# Nanobody edits at a mixed charged and nonpolar site on a sugar-nucleotide hydrolase

A surface that sets charged side chains beside nonpolar ones poses a chemical problem: a binder must cover the nonpolar patches without burying unpartnered charges. Such a site lies on UDP-2,4-diacetamido-2,4,6-trideoxy-beta-L-altropyranose hydrolase from Arcobacteraceae, addressed here with a nanobody. All structures and effects were computed, and none was confirmed by experiment.

Target sequence, possibly a single domain: MKKILFRCDSSSTIGLGHVKRCLVLAKRLEEQNKDLHIAFSTLDLKGNINQEILKNGFVIYFLKDTNVNFLNDILKKQGIDFLIIDSYDIDDVFEKNIK

Starting nanobody: EVQLVESGGGLVQAGGSLGLSCSASGLTGIAIRMGWYRQAPGKQREFVARITLSGSTIYADTVKGRFTISRDNAKNTVYLQMNSLKPEDTAVYYCSSLVSPDDEYWGQGTLVTVSS

Predicted starting complex, target first:
């Protein structure tokens, strides 16, 4: 059973595209493999669409800030196999094998 | 206390239909995902179907086209309509409810037996 974490943010300044793109991919992955566990890690920023993540059935691990240690703690504690990052400064989705 | 209670299990002949329901009580939030799993004798528990809060559904390939999952958010209830049942569908059926990362709940199970 594979555990996938999406790292992406949305806000009134960042826009909504990163989260929307990640949701499309998450739904596609879940349809292709019903044994995946998919979660999101996001900041709770003003004007976000984090409720759309929840409505689509994905849990959120909220980050306090962008300190990499918070994300690393989630990766370790939850046993994440794959990290997918979609950020404001990168146009492409980045996948990383953690294990 | 959170409780998930399945009902509707029983004995049915192959080709028949059966409707399961699962009522959730005591939830501390809205279930973002509800689902059904099953465990046949001597086998591991396997995914059957799940439904999200937005109403999106996913089915295991072995049941797609025969089973339909639905939910009633006002009643905190999830349903599984099983049609064209086969002997290999014989299992204990468990419902699940996911509220948050640490809050996933399971029912006690209801037995479905499909005779040939």
């Amino acid at each position: 059973m594979k555990k996938i974490l999406f790292r992406c943010d949305s806000s009134s300044t960042i826009g909504l595209g990163h989260v929307k793109r990640c949701l499309v991919l998450a739904k596609r992955l879940e349809e292709q493999n019903k044994d995946l566990h998919i979660a999101f890690s996001t900041l709770d920023l003003k004007g976000n669409i984090n409720q759309e993540i929840l409505k689509n059935g994905f849990v959120i691990y909220f980050l306090k800030d962008t300190n990499v240690n918070f994300l690393n703690d989630i990766l370790k504690k939850q046993g994440i196999d794959f990290l997918i990052i979609d950020s404001y400064d990168i146009d492409d989705v980045f996948e990383k094998n953690i294990k | 206390e959170v409780q998930l209670v399945e009902s509707g299990g029983g004995l049915v002949q192959a080709g028949g239909s059966l409707g399961l329901s699962c009522s959730a009580s005591g939830l501390t939030g809205i279930a973002i995902r509800m689902g059904w799993y099953r465990q046949a004798p001597g086998k591991q528990r396997e995914f059957v179907a799940r439904i999200t809060l937005s109403g999106s559904t996913i089915y295991a390939d072995t049941v797609k086209g025969r089973f339909t999952i639905s939910r009633d958010n006002a009643k905190n209830t999830v349903y599984l309509q099983m049609n064209s049942l086969k002997p290999e569908d014989t299992a204990v059926y468990y419902c699940s409810s996911l509220v948050s990362p640490d809050d996933e709940y399971w029912g006690q199970g209801t037995l479905v037996t499909v005779s040939s």

Numbering is sequential along each chain rather than by an antibody scheme. The target presented helical Glu30 and Glu31, loop residue Lys34, and a stretch from helical Leu54, Lys55 and Asn56 through loop residues Gly57, Phe58 and Val59 to Tyr61 in a strand. Each step edited the working design, the best nanobody so far, and was compared with it.

## 1. I58L

The CDR2 edit I58L was predicted to stabilize the complex and entered the working design. The binder's Ile58 had packed against target Glu30 and Lys34; leucine kept both and also reached Glu31. These charged residues have nonpolar stems, which leucine, branching farther from the backbone, may cover better.

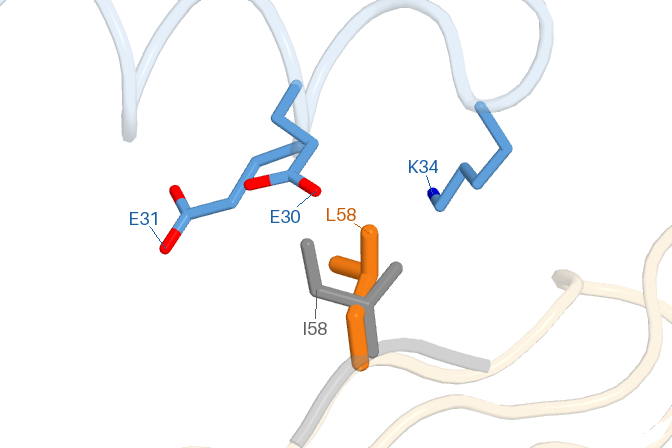
I58L beside target Glu30, Glu31 and Lys34, with the old side chain gray, the new one orange and target residues blue. Throughout, dashed lines are the polar contacts of just the one model drawn; some don't hold up in repeat predictions, and the text doesn't count them.

## 2. I32F

With I32F in CDR1, the modelled interface deteriorated sharply. The binder's Ile32 had rested on target Leu54, Gly57, Phe58 and Val59, whereas the variant could not be placed reliably. Phenylalanine is also nonpolar, but its rigid ring was probably too bulky for this patch.

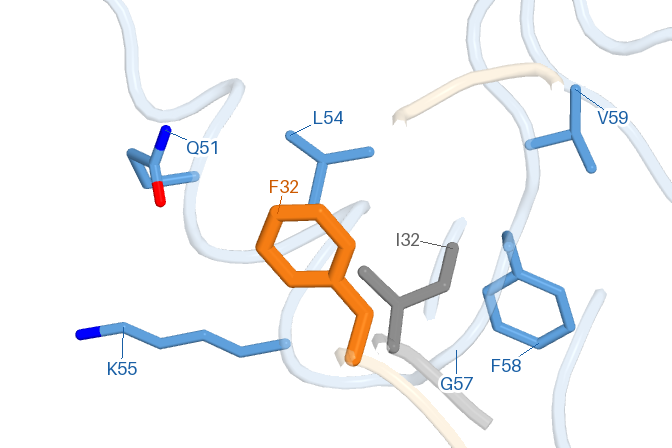
I32F with target Gln51, Leu54, Lys55, Gly57, Phe58 and Val59.

## 3. R50L, L53E and L98V

Together, R50L and L53E in CDR2 and L98V in CDR3 were predicted to destabilize the complex severely. Binder Arg50 had formed a salt bridge with target Glu30, Leu53 had packed and shared a backbone hydrogen bond with target Lys55, and Leu98 had touched target Val59. No dependable binding geometry remained. Losing the salt bridge was a plausible cause, but the edits could not be separated.

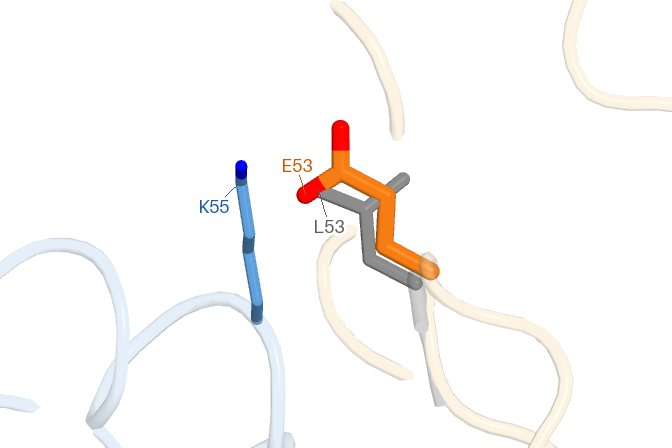
L53E near target Lys55, with the variant laid onto the earlier design's pose.

## 4. L58H

L58H made the modelled interface much worse. Leucine had lain across target Glu30, Glu31 and Lys34, and with histidine the nanobody's placement became uncertain. A flat, polar ring may be a poor cover for their aliphatic stems.

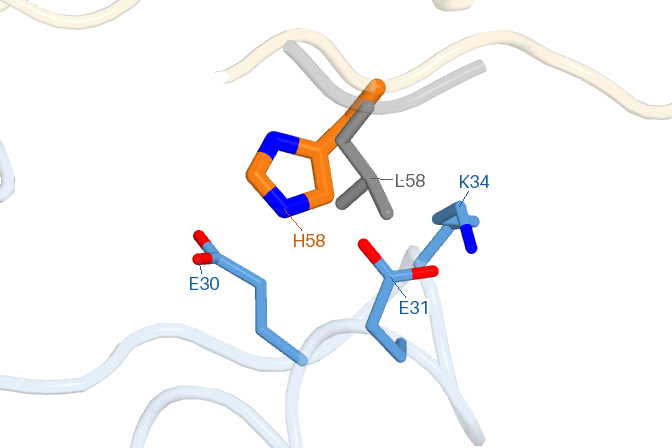
L58H with target Glu30, Glu31 and Lys34.

## 5. I32A

A large predicted destabilization followed I32A, which left no trustworthy model of the complex. Alanine's methyl group presumably could not span the patch from target Leu54 to Val59 as isoleucine had. Both a larger and a smaller nonpolar side chain had now fared badly here.

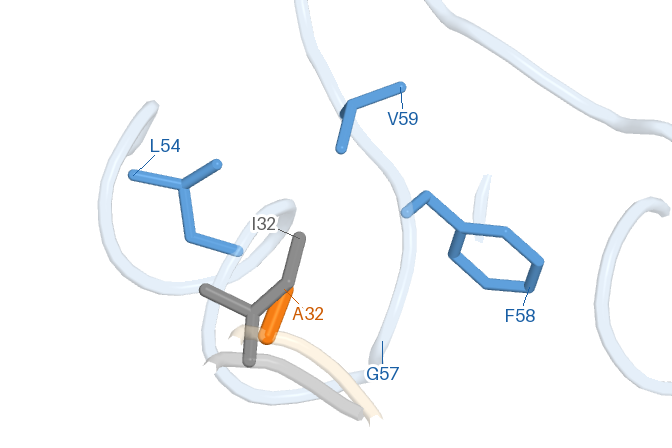
I32A with target Leu54, Gly57, Phe58 and Val59.

## 6. G55L, L58E and P101A

The modelled interface deteriorated greatly under G55L and L58E in CDR2 combined with P101A in CDR3. Binder Gly55 had made no persistent contact, Leu58 had covered target Glu30, Glu31 and Lys34, and Pro101 had packed on target Val59 and Tyr61. The variant's position was unresolved. A new carboxylate beside the target's glutamates could be repelled, although either accompanying edit might have contributed.

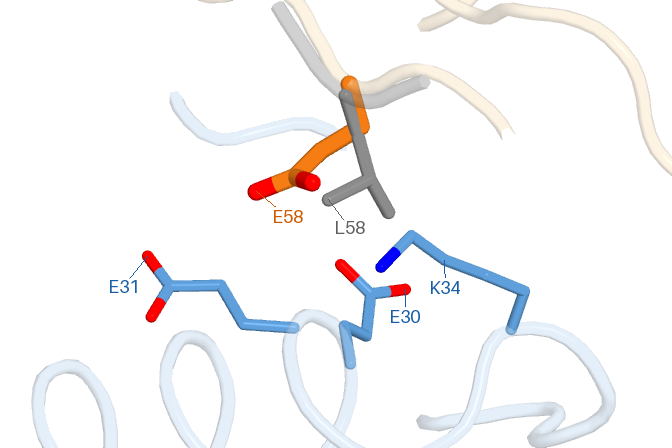
L58E with target Glu30, Glu31 and Lys34.

## 7. I32L

I32L was predicted to destabilize the complex, though less than the earlier replacements here. Leucine retained target Leu54, Gly57 and Val59 but lost Phe58. Hydrogen bonds from binder Thr52 and Leu53 to the backbone of target Lys55 also disappeared. Since the two side chains are isomers, branching appeared to matter, perhaps by setting how the neighboring CDR2 sat.

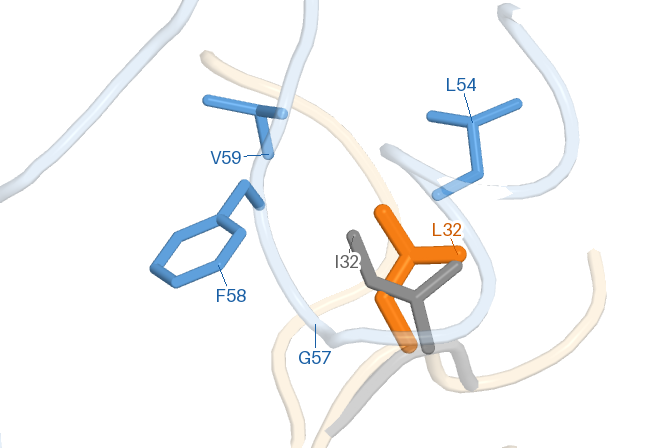
I32L with target Leu54, Gly57, Phe58 and Val59.

## 8. L58A

L58A caused a steep deterioration of the modelled interface, and the nanobody could no longer be located with confidence. Alanine was probably too short to replace leucine's packing on target Glu30, Glu31 and Lys34. Nonpolar character alone did not seem sufficient.

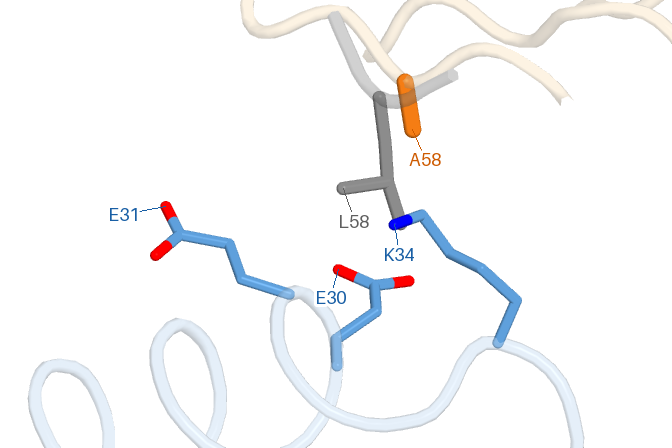
L58A with target Glu30, Glu31 and Lys34.

## 9. S54N

The modelled interface improved with S54N in CDR2, and the edit was carried forward. Like serine, asparagine packed on target Lys55 and kept a backbone-to-backbone hydrogen bond with it. Serine's additional bond to that backbone was lost, as was one from binder Thr52, but the new residue hydrogen-bonded to target Asn56. The longer amide's reach to this polar partner apparently outweighed those losses.

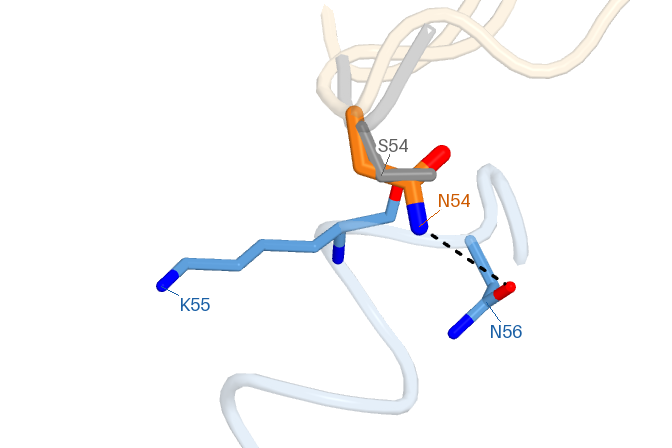
S54N with target Lys55 and Asn56.

## 10. A31P

A31P in CDR1 left predicted stability essentially unchanged and was not retained. Neither alanine nor proline made lasting contact with the target. Binder Thr52 regained its hydrogen bond to the backbone of target Lys55, without evident benefit.

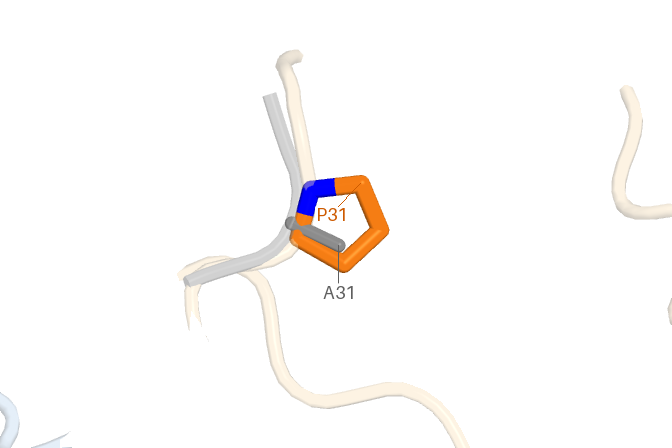
A31P, with no target residue close enough to be drawn.

## 11. R33N, L53I and L98W

The combination of R33N in CDR1, L53I and L98W was predicted to destabilize the complex strongly, leaving no credible arrangement of the partners. Binder Arg33 had formed a salt bridge with target Glu30, while Leu53 and Leu98 had contacted target Lys55 and Val59, respectively. Asparagine lacks arginine's charge and reach, and tryptophan adds considerable bulk, but no single edit could be blamed.

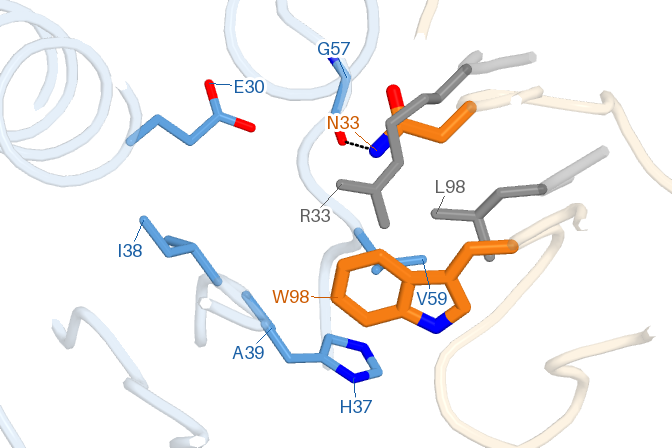
L98W and R33N with target Glu30, His37, Ile38, Ala39, Gly57 and Val59.

## 12. T52Q

With T52Q in CDR2, the modelled interface deteriorated. Threonine had packed against target Asn56 and Gly57; glutamine kept only Asn56. Glycine offers only backbone to pack against, which a compact, branched residue may fit better than a long, polar one.

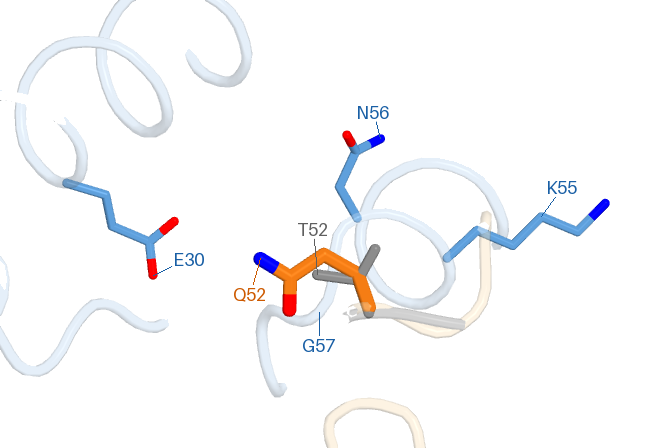
T52Q with target Glu30, Lys55, Asn56 and Gly57.

## 13. L53G

L53G was predicted to destabilize the complex markedly. Leucine's packing and backbone hydrogen bond with target Lys55 dwindled to a glancing contact, and binder Ile32 lost target Phe58. Removing the side chain probably both uncovered the lysine's stem and loosened the loop, with effects reaching CDR1.

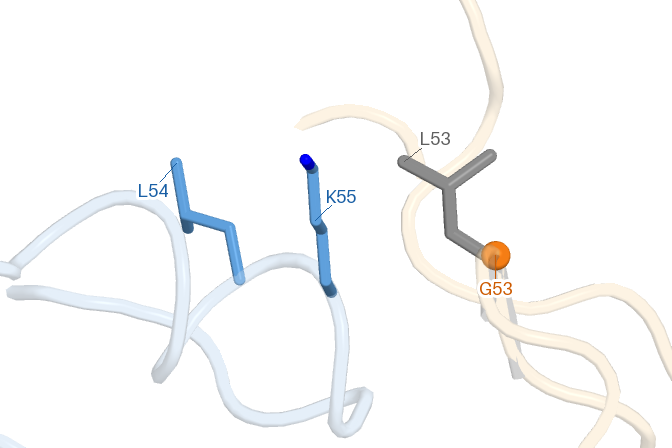
L53G with target Leu54 and Lys55.

## 14. I32K, R50K and L98I

The modelled interface fared far worse when I32K, R50K and L98I were combined, and its geometry became indeterminate. Lysine at binder position 32 put a charge where isoleucine had met the target's nonpolar patch. R50K kept the charge but shortened the reach toward target Glu30, and L98I reshaped the side chain facing target Val59. The sensitivity of position 32 made I32K a suspect, without isolating it.

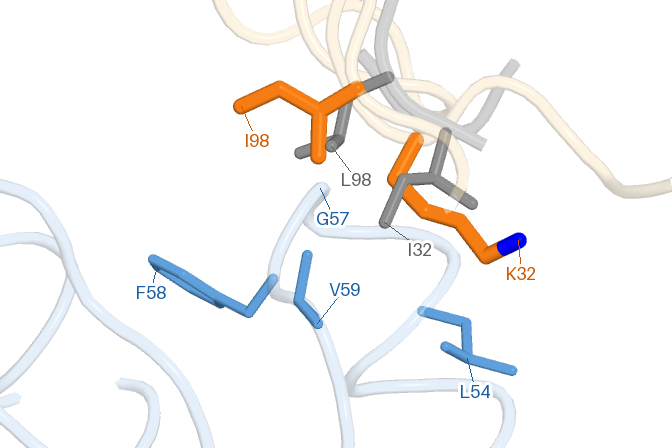
I32K and L98I with target Leu54, Gly57, Phe58 and Val59.

## 15. R33L

On its own, R33L produced a large predicted destabilization, with no reliable placement of the binder. Leucine cannot form arginine's salt bridge with target Glu30. Binder Arg50 was still present, which suggested that it could not compensate for Arg33.

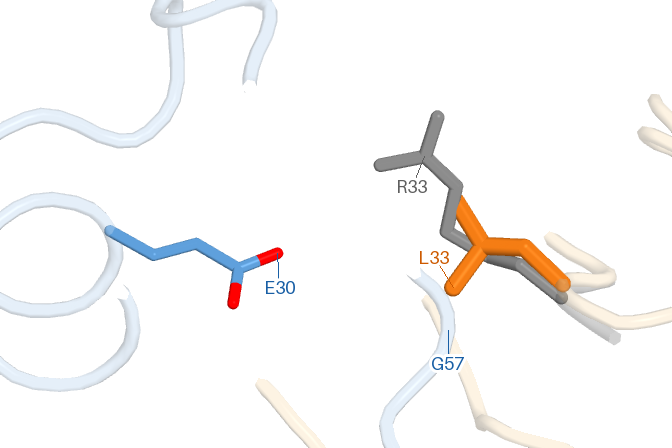
R33L near target Glu30 and Gly57, with the variant laid onto the earlier design's pose.

## 16. L98Q

L98Q made no appreciable difference to the modelled interface, so the working design kept leucine. Glutamine packed on target Val59 as leucine had. Its methylene groups may suffice for this contact, which did not appear to need a wholly nonpolar side chain.

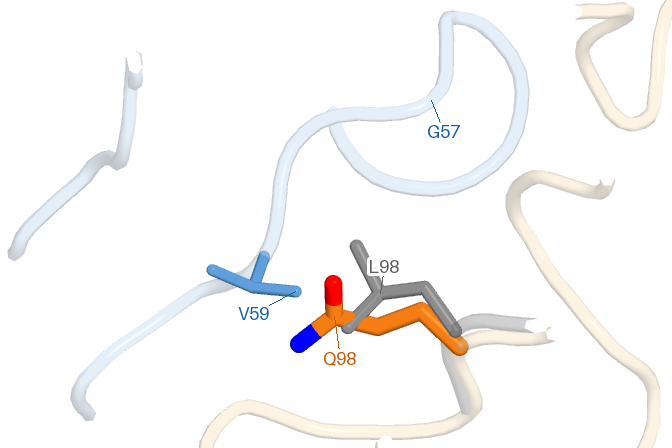
L98Q with target Gly57 and Val59.

## 17. N54L

N54L was predicted to destabilize the complex substantially. Leucine preserved the packing and backbone hydrogen bond with target Lys55, but merely packed against target Asn56, where asparagine had hydrogen-bonded. As the two are similar in size, the loss pointed to a need for polarity, consistent with serine having served here earlier.

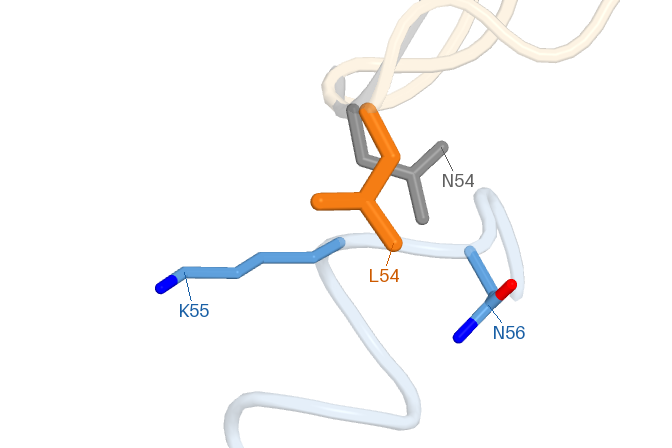
N54L with target Lys55 and Asn56.

## 18. I30T, A31P and T52V

With I30T and A31P in CDR1 and T52V in CDR2, the modelled interface improved, and all three entered the working design. Binder positions 30 and 31 made no sustained target contact before or after, and valine packed on target Asn56 and Gly57 as threonine had. Exchanging a hydroxyl for a methyl may suit that close packing, but the unchanged contacts did not explain the gain. A31P had been neutral alone, and neither other edit was tested singly.

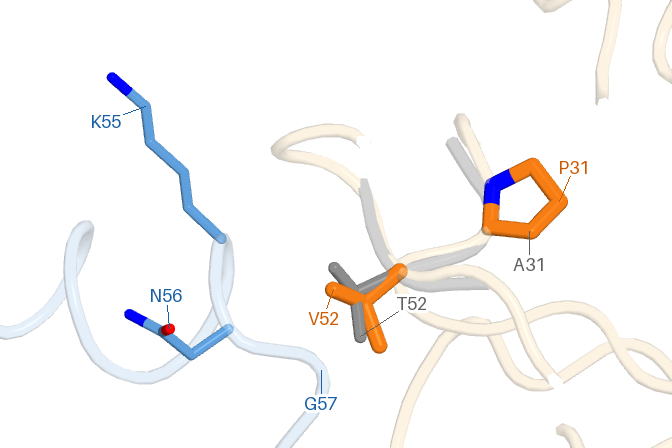
T52V and A31P with target Lys55, Asn56 and Gly57.

## Resulting design and preferences of the site

The best design carried I30T, A31P, T52V, S54N and I58L. Its complex was modelled with confidence and predicted to be far more stable than the starting one.

Final nanobody: EVQLVESGGGLVQAGGSLGLSCSASGLTGTPIRMGWYRQAPGKQREFVARIVLNGSTLYADTVKGRFTISRDNAKNTVYLQMNSLKPEDTAVYYCSSLVSPDDEYWGQGTLVTVSS

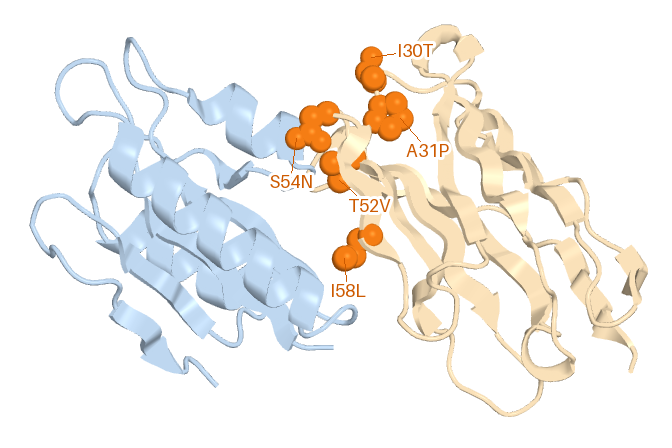
The whole final complex, with the target pale blue, the binder pale orange and side chains that differ from the start as orange spheres.

The predictions favored closely fitted aliphatic side chains at two binder positions: isoleucine at 32, against target Leu54, Gly57, Phe58 and Val59, and leucine at 58, across target Glu30, Glu31 and Lys34. They also favored Arg33 opposite target Glu30. Binder Arg50 shared that partner but was never changed alone.

Along target Lys55 to Gly57, the models preferred compact, branched valine or threonine at binder position 52, leucine at 53, and a hydrogen-bonding side chain at 54, with asparagine the best tried. Binder position 98 tolerated glutamine. Binder Pro101 on target Val59 and Tyr61, and framework Phe47 and Asp61 at target Lys34, completed the interface, though their individual importance was untested.

The predictions argued against enlarging, shrinking or rebranching binder Ile32, replacing Arg33 with an uncharged residue, and placing glutamine at 52, glycine at 53, leucine at 54, or histidine or alanine at 58.